# A nanobody against a bacterial Aha1-like domain

The surface this nanobody covers is an acidic helical stretch and a neighboring cluster of aromatic side chains, bordered by loops. It belongs to a bacterial Activator of Hsp90 ATPase homologue 1/2-like C-terminal domain-containing protein. All structures and binding effects described here are computed, and none has been tested experimentally.

Target sequence: MDELKITTEFDVPPEQVYKAWLSSKLHSEMTGVACEISGKVGGKFRAGDGYIEGVTVELEPNRRIVQKWRSKDFPADAPDSTVEILLFPIDDDGCLFQLFHTGLPAGDGDDYLEGWEEHYLEPMREFFGEFEY

Starting nanobody: EVQLVESGGGLVQAGGFLRLSCELRGSVLRYGTWAWFRQAPGKEREFVAGMGGKPRYAEFVKGRFTISRDNAKSTVYLQMSSLKPEDTAIYFCARGEGWSLREDEDAFDYWGRGTQVTVSS

Co-folded model of the target and the binder:
Amino acid sequence: MDELKITTEFDVPPEQVYKAWLSSKLHSEMTGVACEISGKVGGKFRAGDGYIEGVTVELEPNRRIVQKWRSKDFPADAPDSTVEILLFPIDDDGCLFQLFHTGLPAGDGDDYLEGWEEHYLEPMREFFGEFEY
Amino acid sequence: EVQLVESGGGLVQAGGFLRLSCELRGSVLRYGTWAWFRQAPGKEREFVAGMGGKPRYAEFVKGRFTISRDNAKSTVYLQMSSLKPEDTAIYFCARGEGWSLREDEDAFDYWGRGTQVTVSS
Repeated sequence: MDELKITTEFDVPPEQVYKAWLSSKLHSEMTGVACEISGKVGGKFRAGDGYIEGVTVELEPNRRIVQKWRSKDFPADAPDSTVEILLFPIDDDGCLFQLFHTGLPAGDGDDYLEGWEEHYLEPMREFFGEFEY
Repeated sequence: EVQLVESGGGLVQAGGFLRLSCELRGSVLRYGTWAWFRQAPGKEREFVAGMGGKPRYAEFVKGRFTISRDNAKSTVYLQMSSLKPEDTAIYFCARGEGWSLREDEDAFDYWGRGTQVTVSS
């Protein structure tokens, strides 16, 4: 089993990040990929024509999201991995975002880390309106 | 409609260098990994280098070849140096869907036609 951790910041409050993660419309807009997300505990989600799928298993409003998560690259007999997202307010209008992805297939951690950066974090920074002169 | 077009092969003396390029043309698949494979006459096609997250290399080419990519051009490269006669082969570009790189041929959905690399003594 492999694992990874991401820590970053966004220029919007935790509520906006939480809402966007759990909304089919907003999640699709922020990632540029069509997604179907129930947004409830026990709710299923799919992204990338089923490349990513899973189920939301714990929610703490505006603070924590826990999801069982797998991709089509997982071996058929591999258990689902776990994604845990923690959100903390920082400054007046910001969010500290932490993502813990555990239970990944052995040796795959760097691939998934790059995938999260390229396909989630970079688009999310643009989506949440980071403004740079 | 996806096409992979390799270029940059040719004849080179031992100790020389080449840079292979592979451009993806057509409709873009959202998530993908890149790899180079090679096939010498009479041998099975073998993994050379790949890139999902960080670059990975077959044992026999570590330190001599470098894989890189330019996402803006939908292009992957293989910079080859310190070339040996045993590197003579047709080099194939491959693209797999997803985030995770696997080294088996079956993990790749799209293949180029290959480019010949010939290394003379």

Numbering runs sequentially along each chain and follows no antibody scheme. Every substitution is in the binder, and each mutant is made from and compared with the incumbent, the best design so far.

## CDR1 and CDR3 around the aromatic cluster

Mutant 1 combines Y31L and S100N. Tyr31 rests against the target's Val33 and His119, while Ser100 hydrogen-bonds to target Asp73 and Asp108 and touches Tyr112. When both substitutions enter the binder, predicted affinity falls. No reliable pose emerges. Losing the aromatic ring may matter, but the two effects cannot be separated.

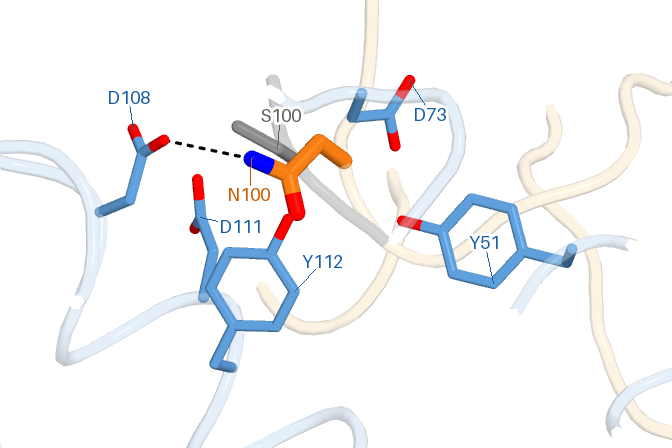
S100N near target Asp73, Asp108 and Tyr112, with the old side chain gray, the new one orange and target residues blue. Dashes in these pictures mark polar contacts in a single prediction; the description keeps to bonds found in a majority of the models.

Mutant 2 pairs R30K with G98P. Arg30 hydrogen-bonds to the backbone of target Thr31, and Gly98 grazes target Tyr51 and Asp73. For this binder, the pair is predicted to hinder binding severely. The complex cannot be modeled with confidence, possibly because proline restricts the CDR3 backbone.

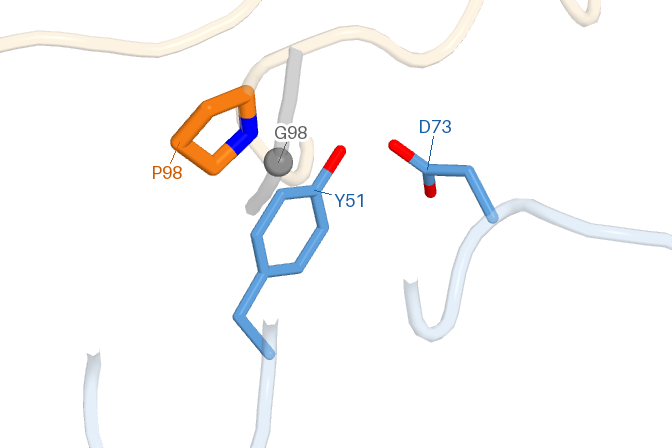
G98P laid onto the incumbent's pose, beside target Tyr51 and Asp73.

Mutant 3 carries Y31G and G98V, removing the ring that meets target Val33 and His119 and adding a branched side chain near Tyr51 and Asp73. Modeled binding deteriorates sharply. The binder's placement is uncertain, and both lost packing and new crowding are plausible causes.

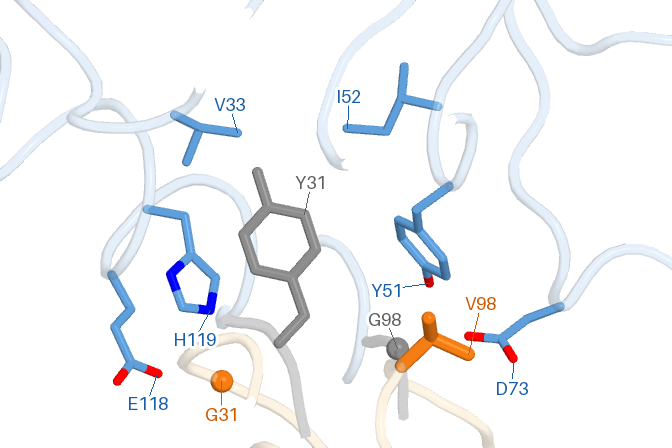
Y31G and G98V laid onto the incumbent's pose, near target Val33, Tyr51, Asp73 and His119.

Mutant 4 joins S100N to L101F. Ser100 contacts target Asp73, Asp108 and Tyr112, and the Leu101 backbone hydrogen-bonds to target Asp111. Against the incumbent, this mutant likely wins on predicted binding, and both substitutions are carried forward.

Asn100 keeps serine's contacts and adds a hydrogen bond to Tyr112, as its longer amide might allow, while Phe101 keeps the backbone bond. CDR1 gains contacts with target Gly32 and Gly48, although binder Gly53 and Arg69 lose their links to target Asp111 and Glu114. Neither substitution can take sole credit, but Y31L now looks the likelier problem in mutant 1.

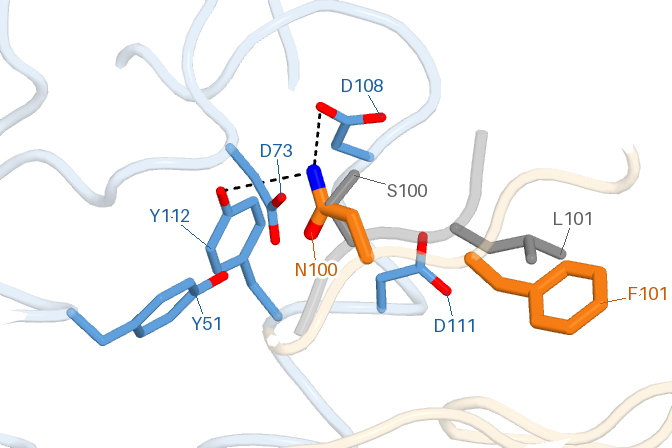
S100N and L101F among target Asp73, Asp108, Asp111 and Tyr112.

Mutant 5 introduces Y31R and G98A. Tyr31 now lies against target Gly48, Tyr51 and His119, and Gly98 still skims Tyr51 and Asp73. With these substitutions, computed affinity drops steeply. No dependable pose shows whether the new charge or the added methyl group is responsible.

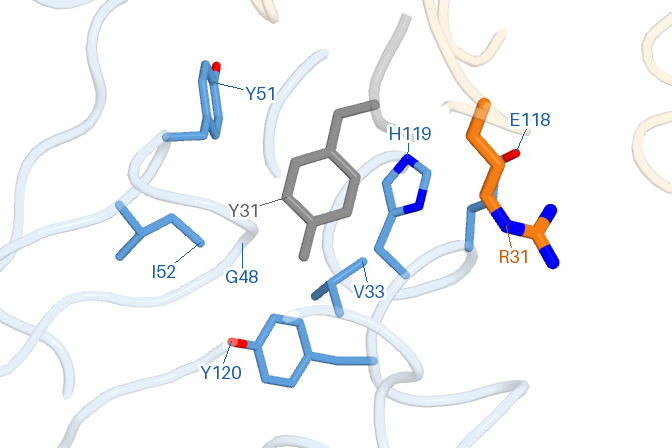
Y31R laid onto the incumbent's pose, near target Gly48, Tyr51 and His119.

## The aromatic pocket and its rim

Mutant 6 combines R56K and W99Q. Arg56 forms a salt bridge with target Asp111. Trp99 sits in a pocket formed by target Tyr51, Ile52, Trp69, Tyr112, Gly115, Trp116, His119 and Tyr120, and its backbone hydrogen-bonds to Tyr51 and Asp73. The pair is expected to hinder binding greatly. No trustworthy pose results, and either change could contribute.

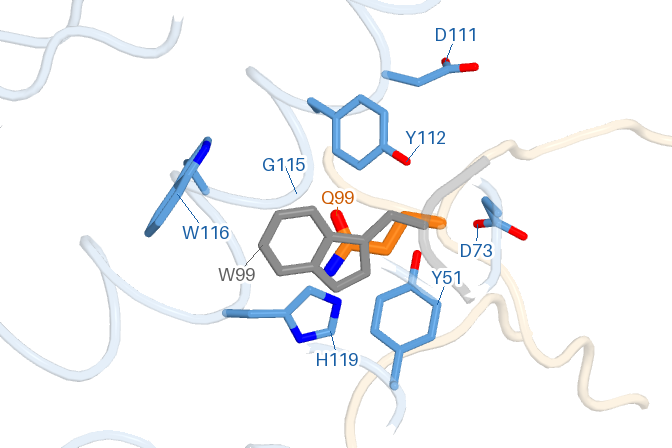
W99Q with target Tyr51, Tyr112, Trp116 and His119.

Mutant 7 makes W99Q alone, replacing the same pocket residue. Predicted binding deteriorates markedly, again without a reliable pose. This substitution therefore suffices for a large loss, probably because a smaller, polar glutamine cannot match the broad indole ring among aromatic neighbors. The effect of R56K remains unknown.

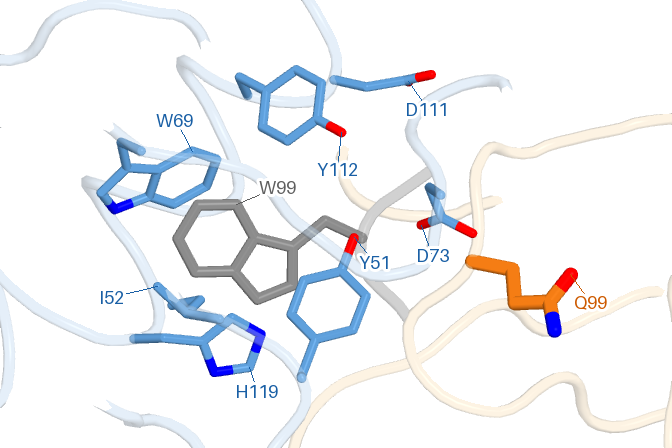
W99Q laid onto the incumbent's pose, among target Tyr51, Ile52, Trp69 and Tyr112.

Mutant 8 makes G98D, where glycine lightly touches target Tyr51 and Asp73. Against the incumbent, it is predicted to lose by a wide margin. The pose shifts: Asp98 only brushes target His119, and binder Arg30 leaves target Thr31 and Gly32 for a salt bridge with Asp49. A side chain at position 98 may not fit the original arrangement.

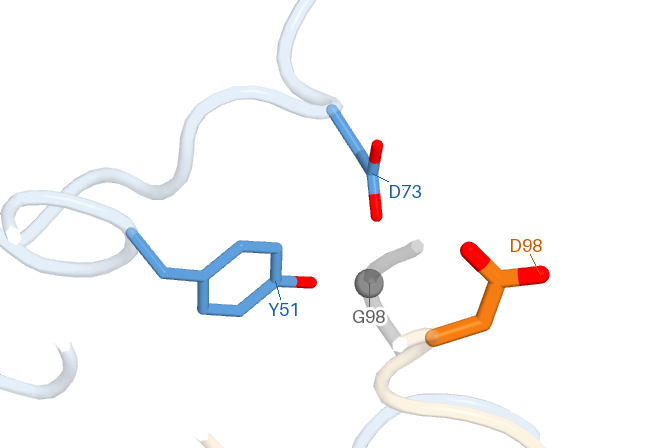
G98D beside target Tyr51 and Asp73.

Mutant 9 pairs W99F with N100G, changing the pocket residue and the asparagine that bonds to target Asp73, Asp108 and Tyr112. When both enter the binder, expected affinity falls a long way. The pose is unresolved. Phenylalanine may underfill the pocket, and glycine may loosen the loop while giving up the amide's contacts.

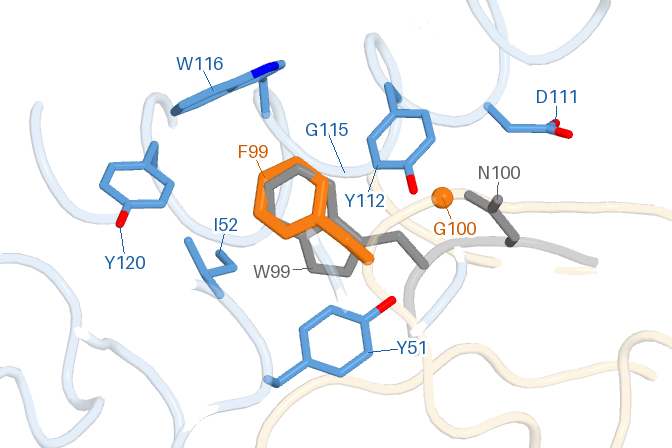
W99F and N100G with target Tyr51, Tyr112, Trp116 and Tyr120.

## CDR2 and CDR3 along the acidic helix

Mutant 10 carries G53L and K54I. Gly53 makes only glancing contact with target Asp111 and Glu114, while Lys54 forms a salt bridge with target Asp110. For this binder, the pair is predicted to help binding, and the mutant becomes the incumbent.

Both new residues lie against target Glu114 and hydrogen-bond to it through their backbones, and Leu53 also reaches Glu117. Glutamate has nonpolar methylene groups below its charged tip, so an acidic helix can accommodate aliphatic neighbors. Together, these contacts apparently outweigh the lost salt bridge.

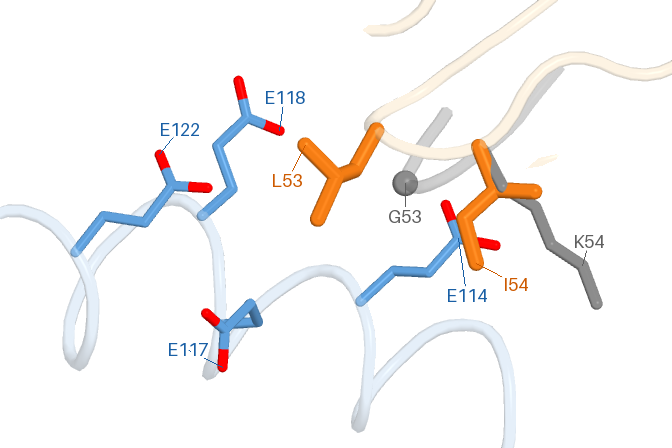
G53L and K54I near target Glu114, Glu117 and Glu118, with the old binder laid onto the new pose.

Mutant 11 makes G98R at the glycine bordering target Tyr51 and Asp73. Modeled binding deteriorates greatly, and no convincing pose is found. Since both aspartate and arginine fare poorly as single substitutions, limited space or a need for glycine's backbone freedom is a likelier explanation than charge.

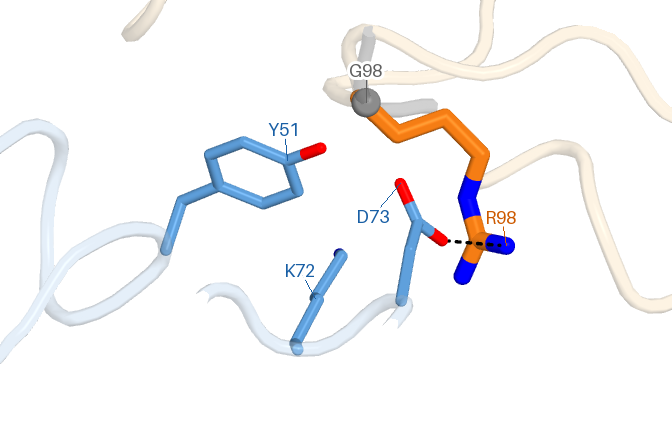
G98R beside target Tyr51, Lys72 and Asp73.

Mutant 12 makes F101W, at the residue whose backbone bonds to target Asp111. Against the incumbent, it likely loses heavily on computed binding. Trp101 scarcely reaches Asp111, and the hydrogen bond is gone. The larger ring may push the backbone out of position.

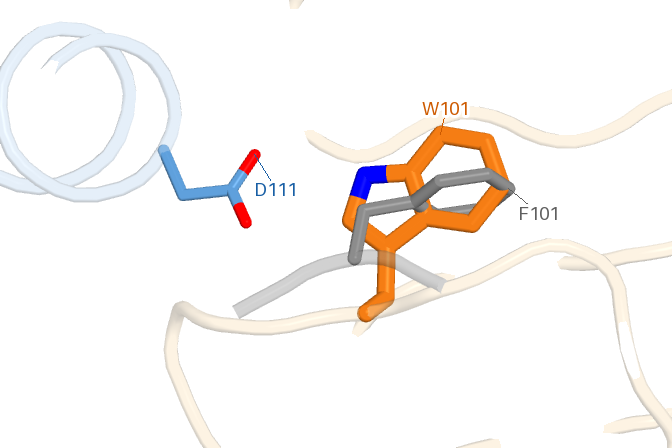
F101W beside target Asp111.

Mutant 13 combines G52A and F101S. Gly52 skims target Glu114 and Glu118, and Phe101 supplies the bond to Asp111. With both changes, predicted affinity falls. The binder adopts a different pose, with Ala52 against target Tyr51 and Ser101 grazing Tyr51, Lys72 and Asp73. The bond from position 101 is lost, though either substitution could drive the rearrangement.

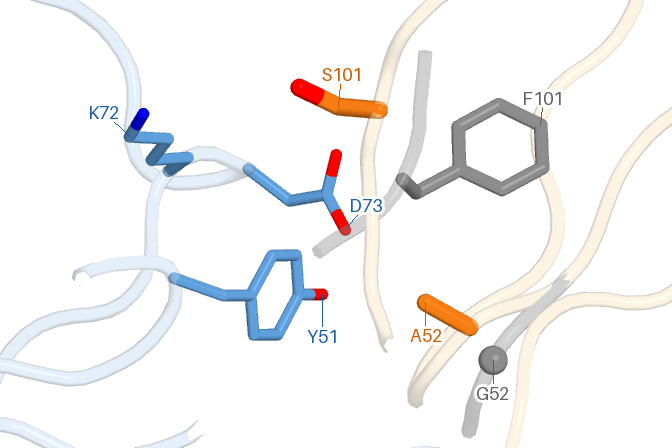
G52A and F101S near target Tyr51, Lys72 and Asp73, with the old binder laid onto the new pose.

Mutant 14 introduces G98W and N100R. Gly98 borders target Tyr51 and Asp73, while Asn100 now contacts target Asp73, Asp108, Asp111 and Tyr112. The pair is expected to hinder binding severely, and it yields no credible pose. Arginine might suit these acidic neighbors, but bulk at position 98 could mask any benefit.

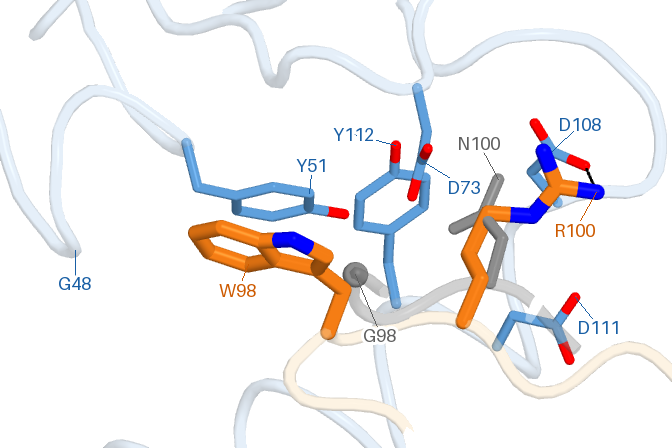
G98W and N100R among target Tyr51, Asp73, Asp108 and Asp111.

## CDR1 and the target's loops

Mutant 15 pairs Y31R with G98P. Tyr31 lies against target Val33, Gly48, Tyr51 and His119, and Gly98 just reaches Tyr51 and Asp73. Computed binding deteriorates sharply. No pose can be trusted, and replacing Gly98 could explain the loss regardless of the arginine.

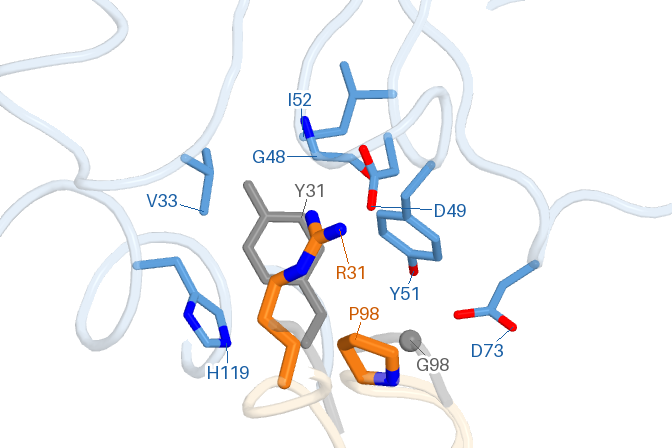
Y31R and G98P laid onto the incumbent's pose, near target Val33, Tyr51, Asp73 and His119.

Mutant 16 makes R30L. In the incumbent, Arg30 rests on target Val33. This mutant likely wins on predicted binding and is retained. Leu30 keeps the Val33 contact, plausibly suiting a nonpolar neighbor better than a charged side chain does. However, hydrogen bonds from binder Trp99 to target Asp73 and from binder Asn100 to target Asp108 disappear, so the contacts alone do not explain the gain.

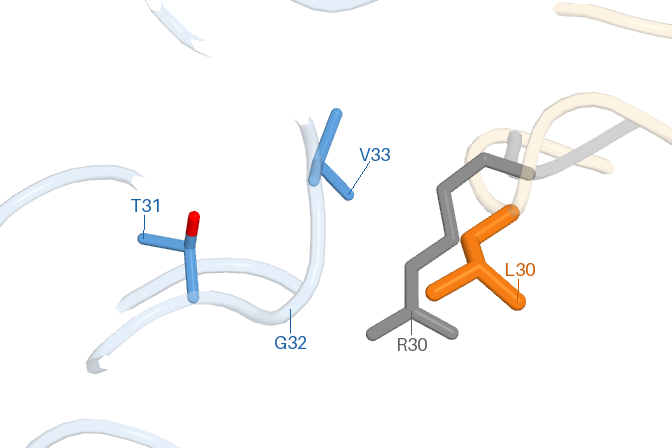
R30L beside target Thr31, Gly32 and Val33.

## The interface as a whole

The best design is mutant 16, carrying R30L, G53L, K54I, S100N and L101F. It is predicted to bind far better than the starting nanobody, and its interface is modeled with confidence.

Final sequence: EVQLVESGGGLVQAGGFLRLSCELRGSVLLYGTWAWFRQAPGKEREFVAGMGLIPRYAEFVKGRFTISRDNAKSTVYLQMSSLKPEDTAIYFCARGEGWNFREDEDAFDYWGRGTQVTVSS

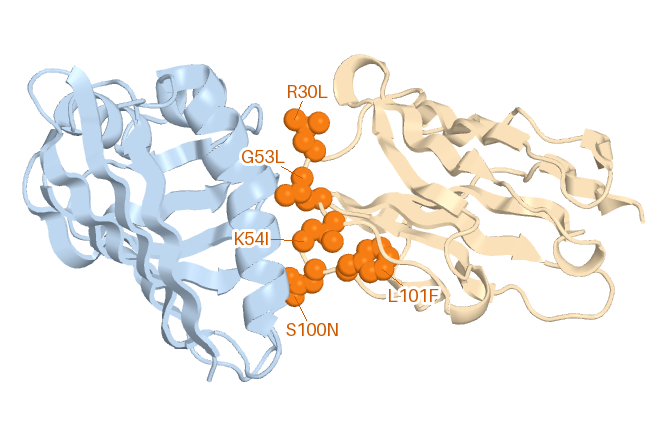
The final complex, with the target pale blue, the binder pale orange and side chains that differ from the start as orange spheres.

The predictions favor a binder anchored by Trp99 in the target's aromatic pocket and preceded by Gly98. That glycine makes little contact, yet every mutant replacing it fares far worse. Asn100 and Phe101 are favored as a pair, with the asparagine against target Asp73, Asp111 and Tyr112.

Around this center, the models favor aliphatic residues at binder positions 53 and 54 against the helical glutamates, while binder Arg56 forms salt bridges with target Asp111 and Glu114, and binder Arg69 with target Glu118. In CDR1 they favor leucine at position 30 beside target Val33. Binder Tyr31 also appears worth keeping, although it is never changed alone. The changes to avoid, on these predictions, are a side chain at position 98, a smaller polar residue at 99, and a ring as large as tryptophan at 101.